# Mutational analysis of a minibinder against ThsB

The target is the Thoeris protein ThsB, a TIR-like domain-containing protein.

Target sequence: MPTRKRLFVSFDYDNDETLKTFLIGQSKHDDTPFDVADASVKEHLTGDWQGKVRERIRRADVVCVLCGTRTHTANGVSIEYSIAKQLGKPLFLLKGYRDADCTRPKGAESEKMYNWTWENLKTLIHGGR

Starting binder sequence: MKDEDAIELAKEYKEAFKTSKDPINAYFQMQMDFHQLFGKKYLPVFKKFFEKIEKANKEEIKKIYNEVADALIERVKELIKEEKKQ

Structure prediction before any mutation:
Amino acid sequence: MPTRKRLFVSFDYDNDETLKTFLIGQSKHDDTPFDVADASVKEHLTGDWQGKVRERIRRADVVCVLCGTRTHTANGVSIEYSIAKQLGKPLFLLKGYRDADCTRPKGAESEKMYNWTWENLKTLIHGGR
Amino acid sequence: MKDEDAIELAKEYKEAFKTSKDPINAYFQMQMDFHQLFGKKYLPVFKKFFEKIEKANKEEIKKIYNEVADALIERVKELIKEEKKQ
């Protein structure tokens, strides 16, 4: 089995934990090209939270932002997006709800939001855009 | 979409698992359809199989996908019964 990419999953903790759970389930298959190595936690205002998040993102191979309908208001996701960009981490956005108006985290307004399909996941994990 | 429609959806995927050249893709589609149509409502059913799927080999995986679909059907039937009692 080829080495799986270590994925950091950024998501709106208060509203979209279901999305992270579905993605974790998808990572369980033998042919899946990624492991969910880390994910968003509830945001804290202490300065150490951001430092710990930075280390988690640094250790990841790629960052996935799961976009829900209120992701633009999720400060933790916006901070995680900013850190990933600062570190030059490969990153992609997935549309969390097919039939809803999903939003991008603050600062990511120009990023493409991809449909959440098996074929897209395989491509996106390996750097296809 | 009504809960009764979920039974037909799961049955359609059981047929897809039998004939598909890419059963993982068919399973992903079932999972995503249930997510999109019902949100978190049936997530606990899927979660019960995460570990079994992780440990499965190629020969076991289609049977497990069918077990998930059967569990979804049973869950829907339970919910319909609960509604009729209220």
């Amino acid at each position: 089995m080829p080495t799986r990419k270590r994925l950091f999953v950024s998501f709106d903790y208060d509203n979209d934990e279901t999305l992270k759970t579905f993605l974790i389930g998808q990572s369980k298959h033998d042919d899946t090209p990624f492991d969910v190595a880390d994910a968003s936690v509830k945001e804290h205002l202490t300065g150490d939270w951001q430092g710990k998040v930075r280390e988690r993102i640094r250790r990841a191979d790629v960052v996935c932002v799961l976009c829900g309908t209120r992701t633009h208001t999720a400060n933790g996701v916006s901070i995680e997006y900013s850190i990933a960009k600062q570190l030059g981490k490969p990153l992609f956005l997935l549309k969390g709800y097919r039939d809803a108006d999903c939003t991008r985290p603050k600062g990511a307004e120009s990023e493409k939001m991809y449909n959440w399909t098996w074929e897209n996941l395989k491509t996106l994990i390996h750097g296809g855009r | 979409m009504k809960d009764e429609d979920a039974i037909e959806l799961a049955k359609e995927y059981k047929e897809a698992f039998k004939t598909s050249k890419d059963p993982i893709n068919a399973y992903f589609q079932m999972q995503m359809d249930f997510h999109q149509l019902f949100g978190k409502k049936y997530l606990p059913v899927f979660k019960k199989f995460f570990e079994k799927i992780e440990k499965a080999n190629k020969e076991e995986i289609k049977k497990i996908y069918n077990e998930v679909a059967d569990a979804l059907i049973e869950r829907v039937k339970e919910l319909i019964k609960e509604e009729k009692k209220q």

All structures and binding changes are computed, not measured, and reflect how a structure prediction model rates each variant's interface.

## Candidate 1

The binder receives leucine in place of both Asn25 and His35, histidine in place of Tyr27 and serine in place of Lys40, and the calculation disfavors the result. Leu35 contacts target Leu19 and Phe22, but its nonpolar side chain cannot reproduce histidine's hydrogen bond to the target Gly96 backbone. Ser40 loses target Thr18. The starting design remains the current lead.

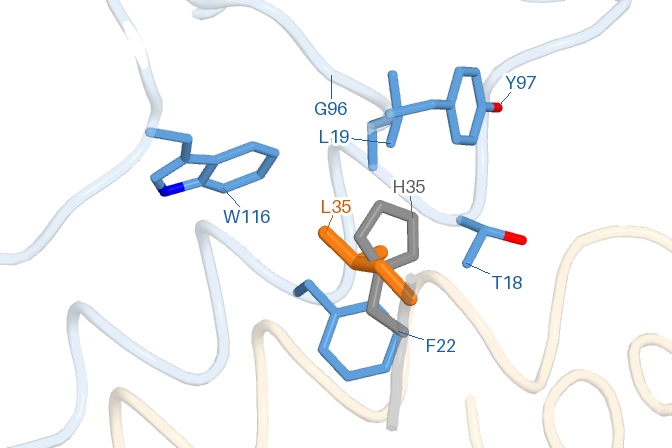
Leucine (orange) in place of binder His35 (gray), with target residues in blue, including Leu19, Phe22 and Gly96. Only one of the repeated predictions is pictured each time, with dashes for its possible hydrogen bonds; the description keeps to bonds found in a majority of the models.

## Candidate 2

Isoleucine in place of Phe28, glutamate in place of Gln29 and tryptophan in place of Phe46 are together favored by the calculation. Ile28 keeps target Gln26 and Trp118 while losing Leu121. Glu29 reaches the oppositely charged target Arg98, and the larger Trp46 rests against target Phe22, which phenylalanine only grazes. Either gain may contribute, and all three mutations carry forward.

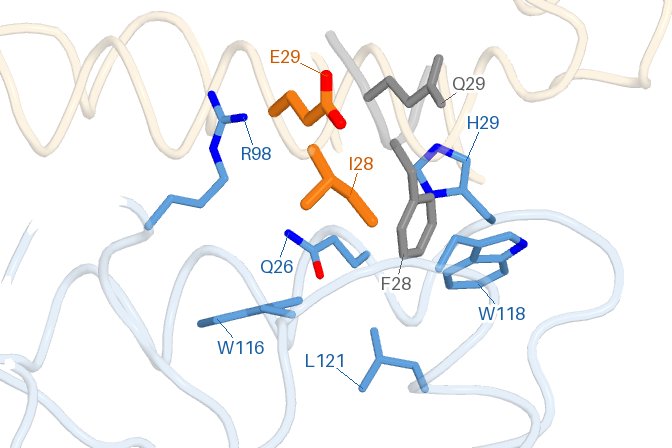
Isoleucine and glutamate in place of binder Phe28 and Gln29, with target Gln26, Arg98 and Trp118.

## Candidate 3

With aspartate in place of Asn25 and glutamate in place of Gln36, the candidate is disfavored relative to the current lead. The binder shifts, and Asp25 loses a hydrogen bond to the target Trp118 backbone. Glu36 gains one to the target Arg98 backbone but brings negative charge near target Asp99.

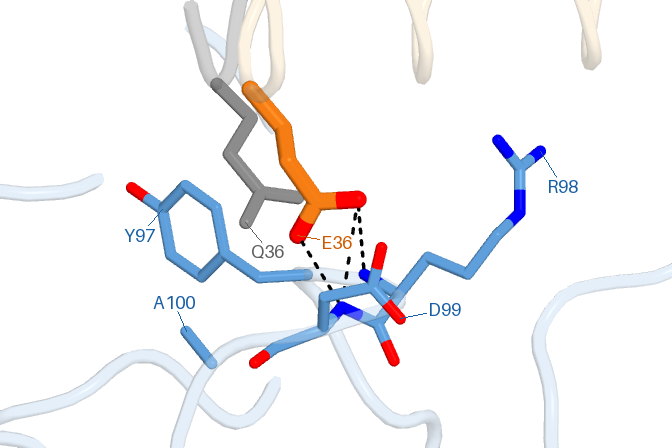
Glutamate in place of binder Gln36, with target Tyr97, Arg98 and Asp99.

## Candidate 4

Valine in place of Ile53 and isoleucine in place of Ala56 are strongly disfavored. In the current lead, Ile53 lies against target His29, and loop residue Ala56 skims target Asp30. The model cannot place the candidate reliably, so contacts do not explain the result.

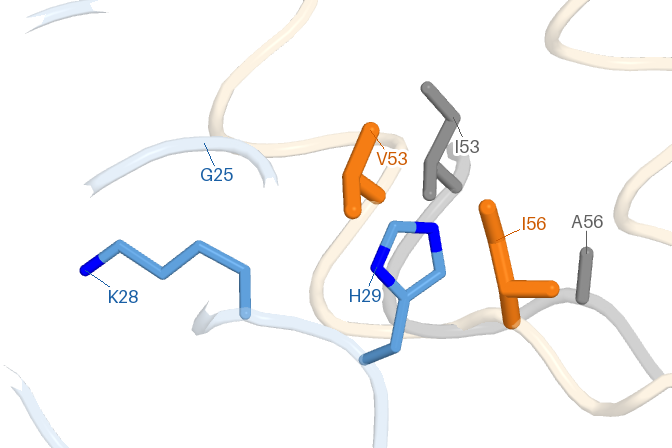
Valine and isoleucine in place of binder Ile53 and Ala56, with target Gly25, Lys28 and His29.

## Candidate 5

This candidate has tryptophan in place of Met32, glutamate in place of Gln36 and serine in place of Tyr65. The calculation strongly disfavors it. As the binder shifts, Trp32 trades target Phe22 for Gly96 and Arg98, and Glu36 adds a hydrogen bond to the target backbone. Ser65, probably too short, loses tyrosine's hydrogen bond to target His29.

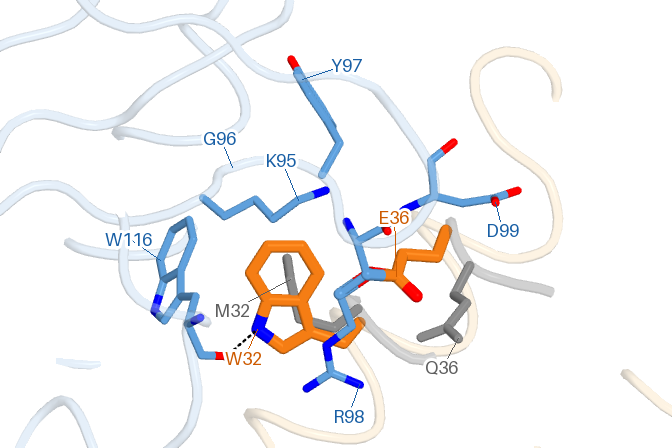
Tryptophan and glutamate in place of binder Met32 and Gln36, with target Arg98 and Trp116 and the old binder overlaid on the new pose.

## Candidate 6

Alanine in place of Asp33, phenylalanine in place of Leu43 and aspartate in place of Phe50 give a strongly disfavored candidate. Ala33 forfeits a salt bridge to target Arg98, while Phe43 gains target Thr18. Asp50 gives up the aromatic ring's packing against target Thr21 and Gly25, a surface that probably suits a nonpolar group better than a charge.

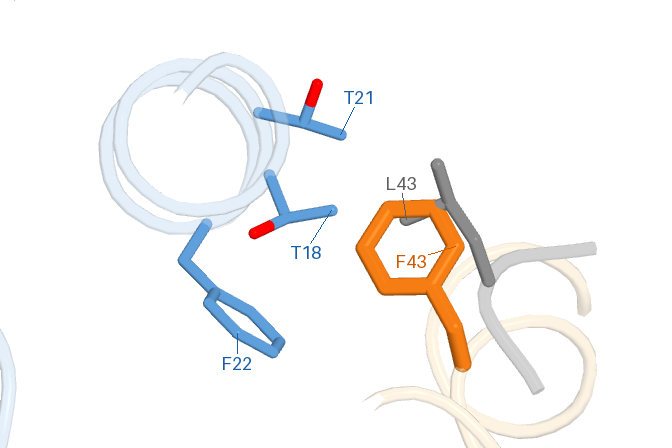
Phenylalanine in place of binder Leu43, with target Thr18, Thr21 and Phe22.

## Candidate 7

Valine in place of Ile24, combined with phenylalanine in place of Trp46, is strongly disfavored by the calculation. In the current lead, Ile24 contacts target His29 and Trp118, and Trp46 contacts target Phe22. Shrinking both side chains may loosen that packing, but the candidate's placement is too uncertain to tell.

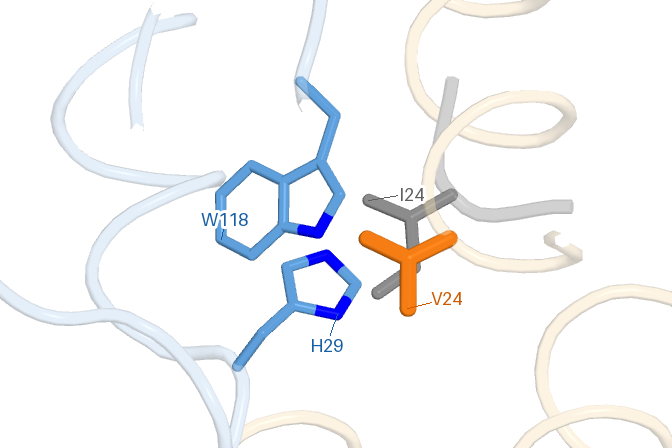
Valine in place of binder Ile24, with target His29 and Trp118.

## Candidate 8

The mutations are glycine in place of Ala6, aspartate in place of Asn25, histidine in place of Met32 and glutamate in place of Gln36. The calculation favors the set, which becomes the current lead. The binder shifts, and His32 leaves target Phe22 and Trp116 to hydrogen-bond with target Arg98. Glu36 bonds to the backbone of target Arg98 and Asp99, while Asp25 again loses its bond to target Trp118.

Asp25 and Glu36 are disfavored as a pair in candidate 3, so the difference lies with His32, Gly6 or both. His32 is the likelier contributor, since position 6 has no stable target contact.

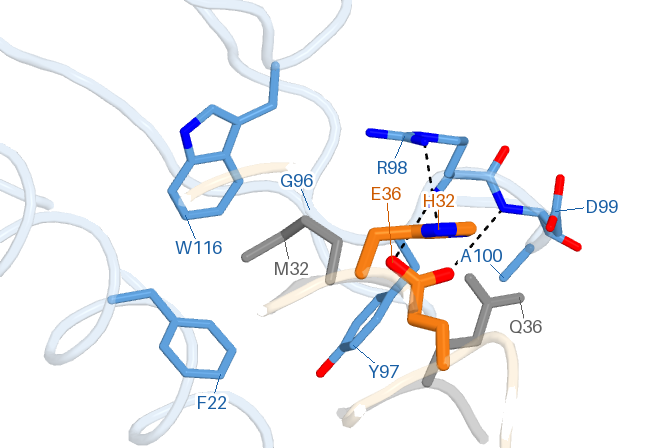
Histidine and glutamate in place of binder Met32 and Gln36, with target Phe22, Arg98, Asp99 and Trp116.

## Candidate 9

Methionine in place of Ile28 and leucine in place of Lys84 are favored, and both enter the current lead. Like isoleucine, Met28 touches target Gln26, Trp116, Thr117 and Trp118, whereas position 84 stays off the interface. Binder Asp22 gains a hydrogen bond to target His29, and binder Lys58 reaches target Lys28. The flexible, unbranched methionine may let the binder settle better on the same surface.

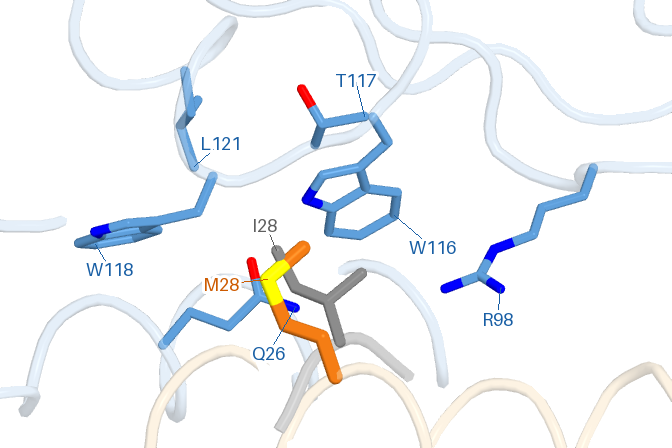
Methionine in place of binder Ile28, with target Gln26, Trp116, Thr117 and Trp118.

## Candidate 10

Tyrosine in place of Ile24, tryptophan in place of His32 and glutamine in place of both Met28 and Trp46 are strongly disfavored. The binder moves, Tyr24 loses target Gln26 and Trp118, and Trp32 bonds to the target Gly96 backbone. Gln28 leaves the target tryptophans for Phe22, which Gln46 no longer reaches. Polar glutamine is plausibly a poor partner for these aromatic surfaces.

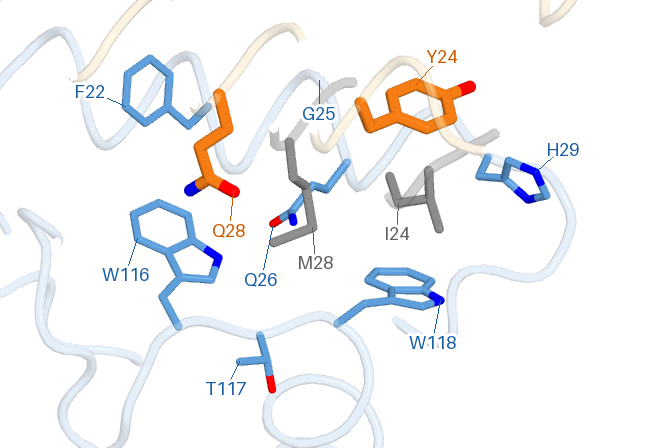
Tyrosine and glutamine in place of binder Ile24 and Met28, with target Phe22, His29 and Trp118.

## Candidate 11

Here the binder carries leucine in place of both Pro23 and Ile24, methionine in place of Asp25 and asparagine in place of Gln31. The calculation strongly disfavors it. The original residues supply packing against target Phe22, His29 and Trp118, plus Gln31's hydrogen bond to target Gln26. No dependable binding geometry emerges, leaving the cause unresolved.

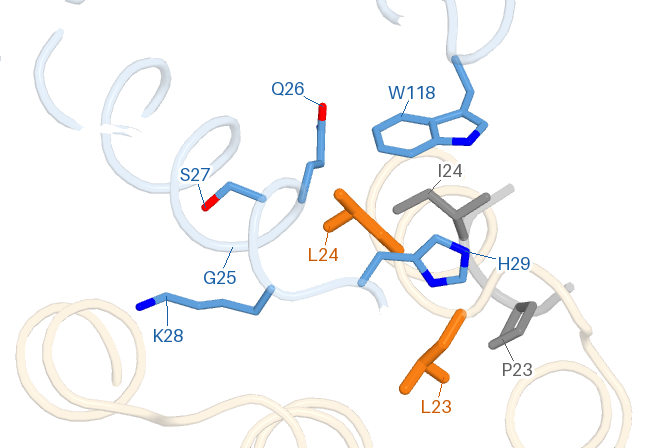
Leucine in place of binder Pro23 and Ile24, overlaid on the earlier design's pose, with target Gln26, His29 and Trp118.

## Candidate 12

With valine in place of Ile24, isoleucine in place of Met28 and serine in place of Val76, the candidate is disfavored. Val24 keeps the same partners, Ile28 loses target Trp116, and binder Asp22 exchanges its hydrogen bond with target His29 for one with Trp118. Position 76 has no stable target contact, so any effect there is probably indirect.

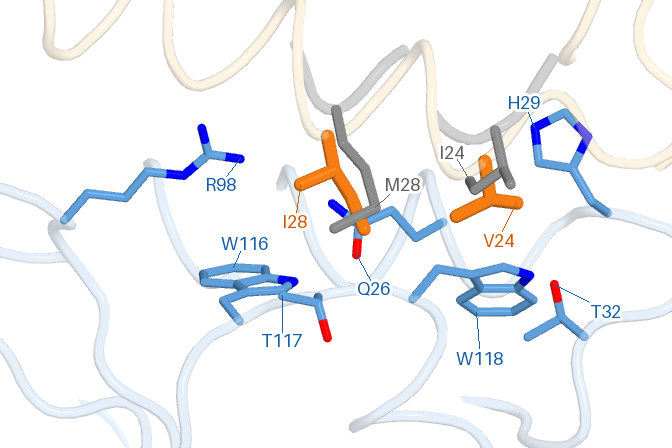
Valine and isoleucine in place of binder Ile24 and Met28, with target His29, Trp116 and Trp118.

## Candidate 13

Alanine in place of Glu36 and methionine in place of Tyr65 are strongly disfavored by the calculation. Ala36 still touches target Tyr97, but its methyl group cannot hydrogen-bond to the backbone of target Arg98 and Asp99. Met65 loses target Gly25. These losses apparently outweigh any relief of charge repulsion near target Asp99.

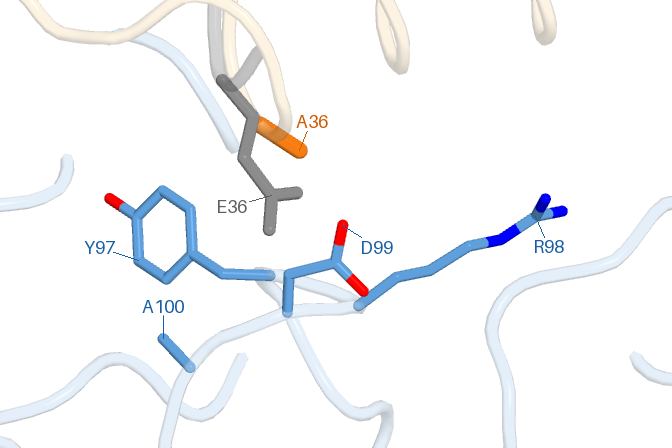
Alanine in place of binder Glu36, with target Tyr97, Arg98 and Asp99.

## Candidate 14

Arginine in place of Ile24, glutamine in place of His32, serine in place of Glu36 and alanine in place of Ile61 make a strongly disfavored combination. In a shifted pose, Arg24 forms a salt bridge with target Asp31 and a hydrogen bond with target Thr32, and Gln32 bonds to the target Trp116 backbone. However, Gln32 and Ser36 both release target Arg98, and Ala61 loses target Lys28. The new polar contacts seem unable to compensate.

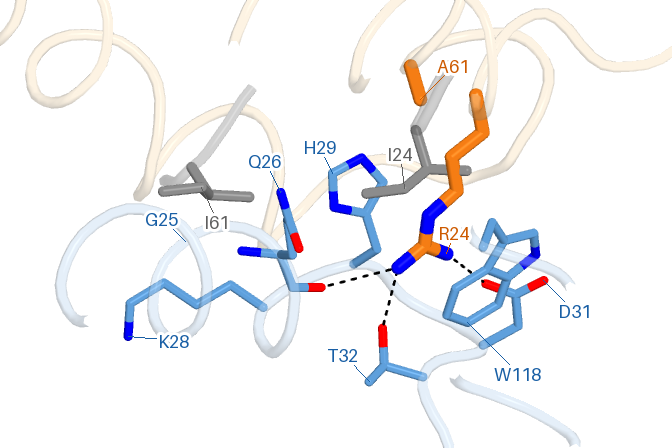
Arginine and alanine in place of binder Ile24 and Ile61, with target Lys28, Asp31 and Thr32.

## Candidate 15

The candidate combines phenylalanine in place of Asp3, valine in place of Ile24 and isoleucine in place of Met28, and the calculation strongly disfavors it. The binder shifts, Val24 loses target Gln26, and Ile28 loses target Trp116 and Thr117. Candidate 12 shares these two mutations at a smaller predicted cost; position 3 lies off the interface, so its part in the difference is unclear.

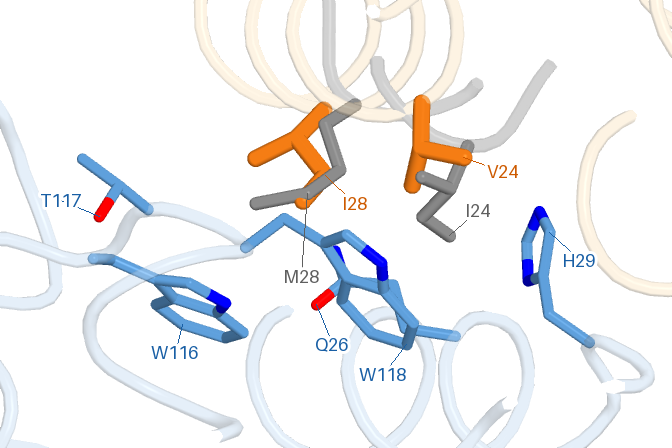
Valine and isoleucine in place of binder Ile24 and Met28, with target Gln26, Trp116 and Thr117.

## Candidate 16

Isoleucine in place of Met28, with valine in place of Lys47, is strongly disfavored. Ile28 loses target Thr117, while position 47 has no stable target contact before or after. Binder Asp22 and Pro23 release target His29. Every return to Ile28 loses the Asp22 hydrogen bond to that histidine, suggesting that methionine helps position this edge of the binder, although it is never changed alone.

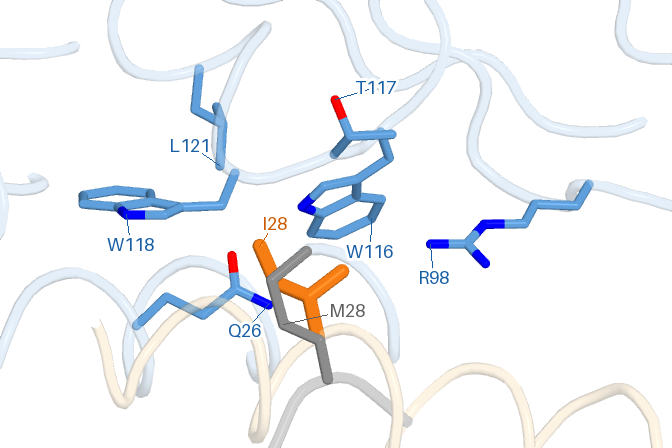
Isoleucine in place of binder Met28, with target Gln26, Trp116, Thr117 and Trp118.

## Final design

Candidate 9 is the best overall, with predicted binding strongly favored over the start. It carries Gly6, Asp25, Met28, Glu29, His32, Glu36, Trp46 and Leu84.

Final binder sequence: MKDEDGIELAKEYKEAFKTSKDPIDAYMEMQHDFHELFGKKYLPVWKKFFEKIEKANKEEIKKIYNEVADALIERVKELIKEELKQ

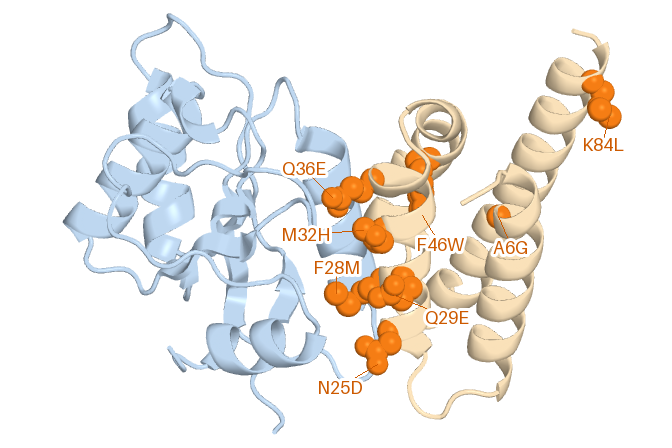
The final complex, with the target pale blue, the binder pale orange and side chains that differ from the start as orange spheres.

## What the target wants from a binder

Because mutations always come in groups, preferences at single positions are inferences. The predictions favor nonpolar packing against the target's aromatic residues: binder Ile24 against target His29 and Trp118, flexible Met28 against target Trp116 and Trp118, and large Trp46 against target Phe22. Binder Phe50 and Tyr65 add aromatic cover over target Thr21 and Gly25.

At the target loop from Tyr97 to Asp99, they favor polar side chains. Binder Glu29 forms a salt bridge with target Arg98, binder His32 lies against that arginine, and binder Glu36 hydrogen-bonds to the loop backbone. Elsewhere, the favored design has hydrogen bonds from binder Asp22 and Gln31 to target His29 and Gln26, respectively, and a salt bridge from binder Glu54 to target Lys20.

The predictions disfavor combinations that replace binder Ile24 or Tyr65, exchange Met28, put tryptophan at position 32, shorten Glu36, or make positions 46 or 50 polar. They favor keeping the nonpolar packing and the loop hydrogen bonds together over trading either for new contacts.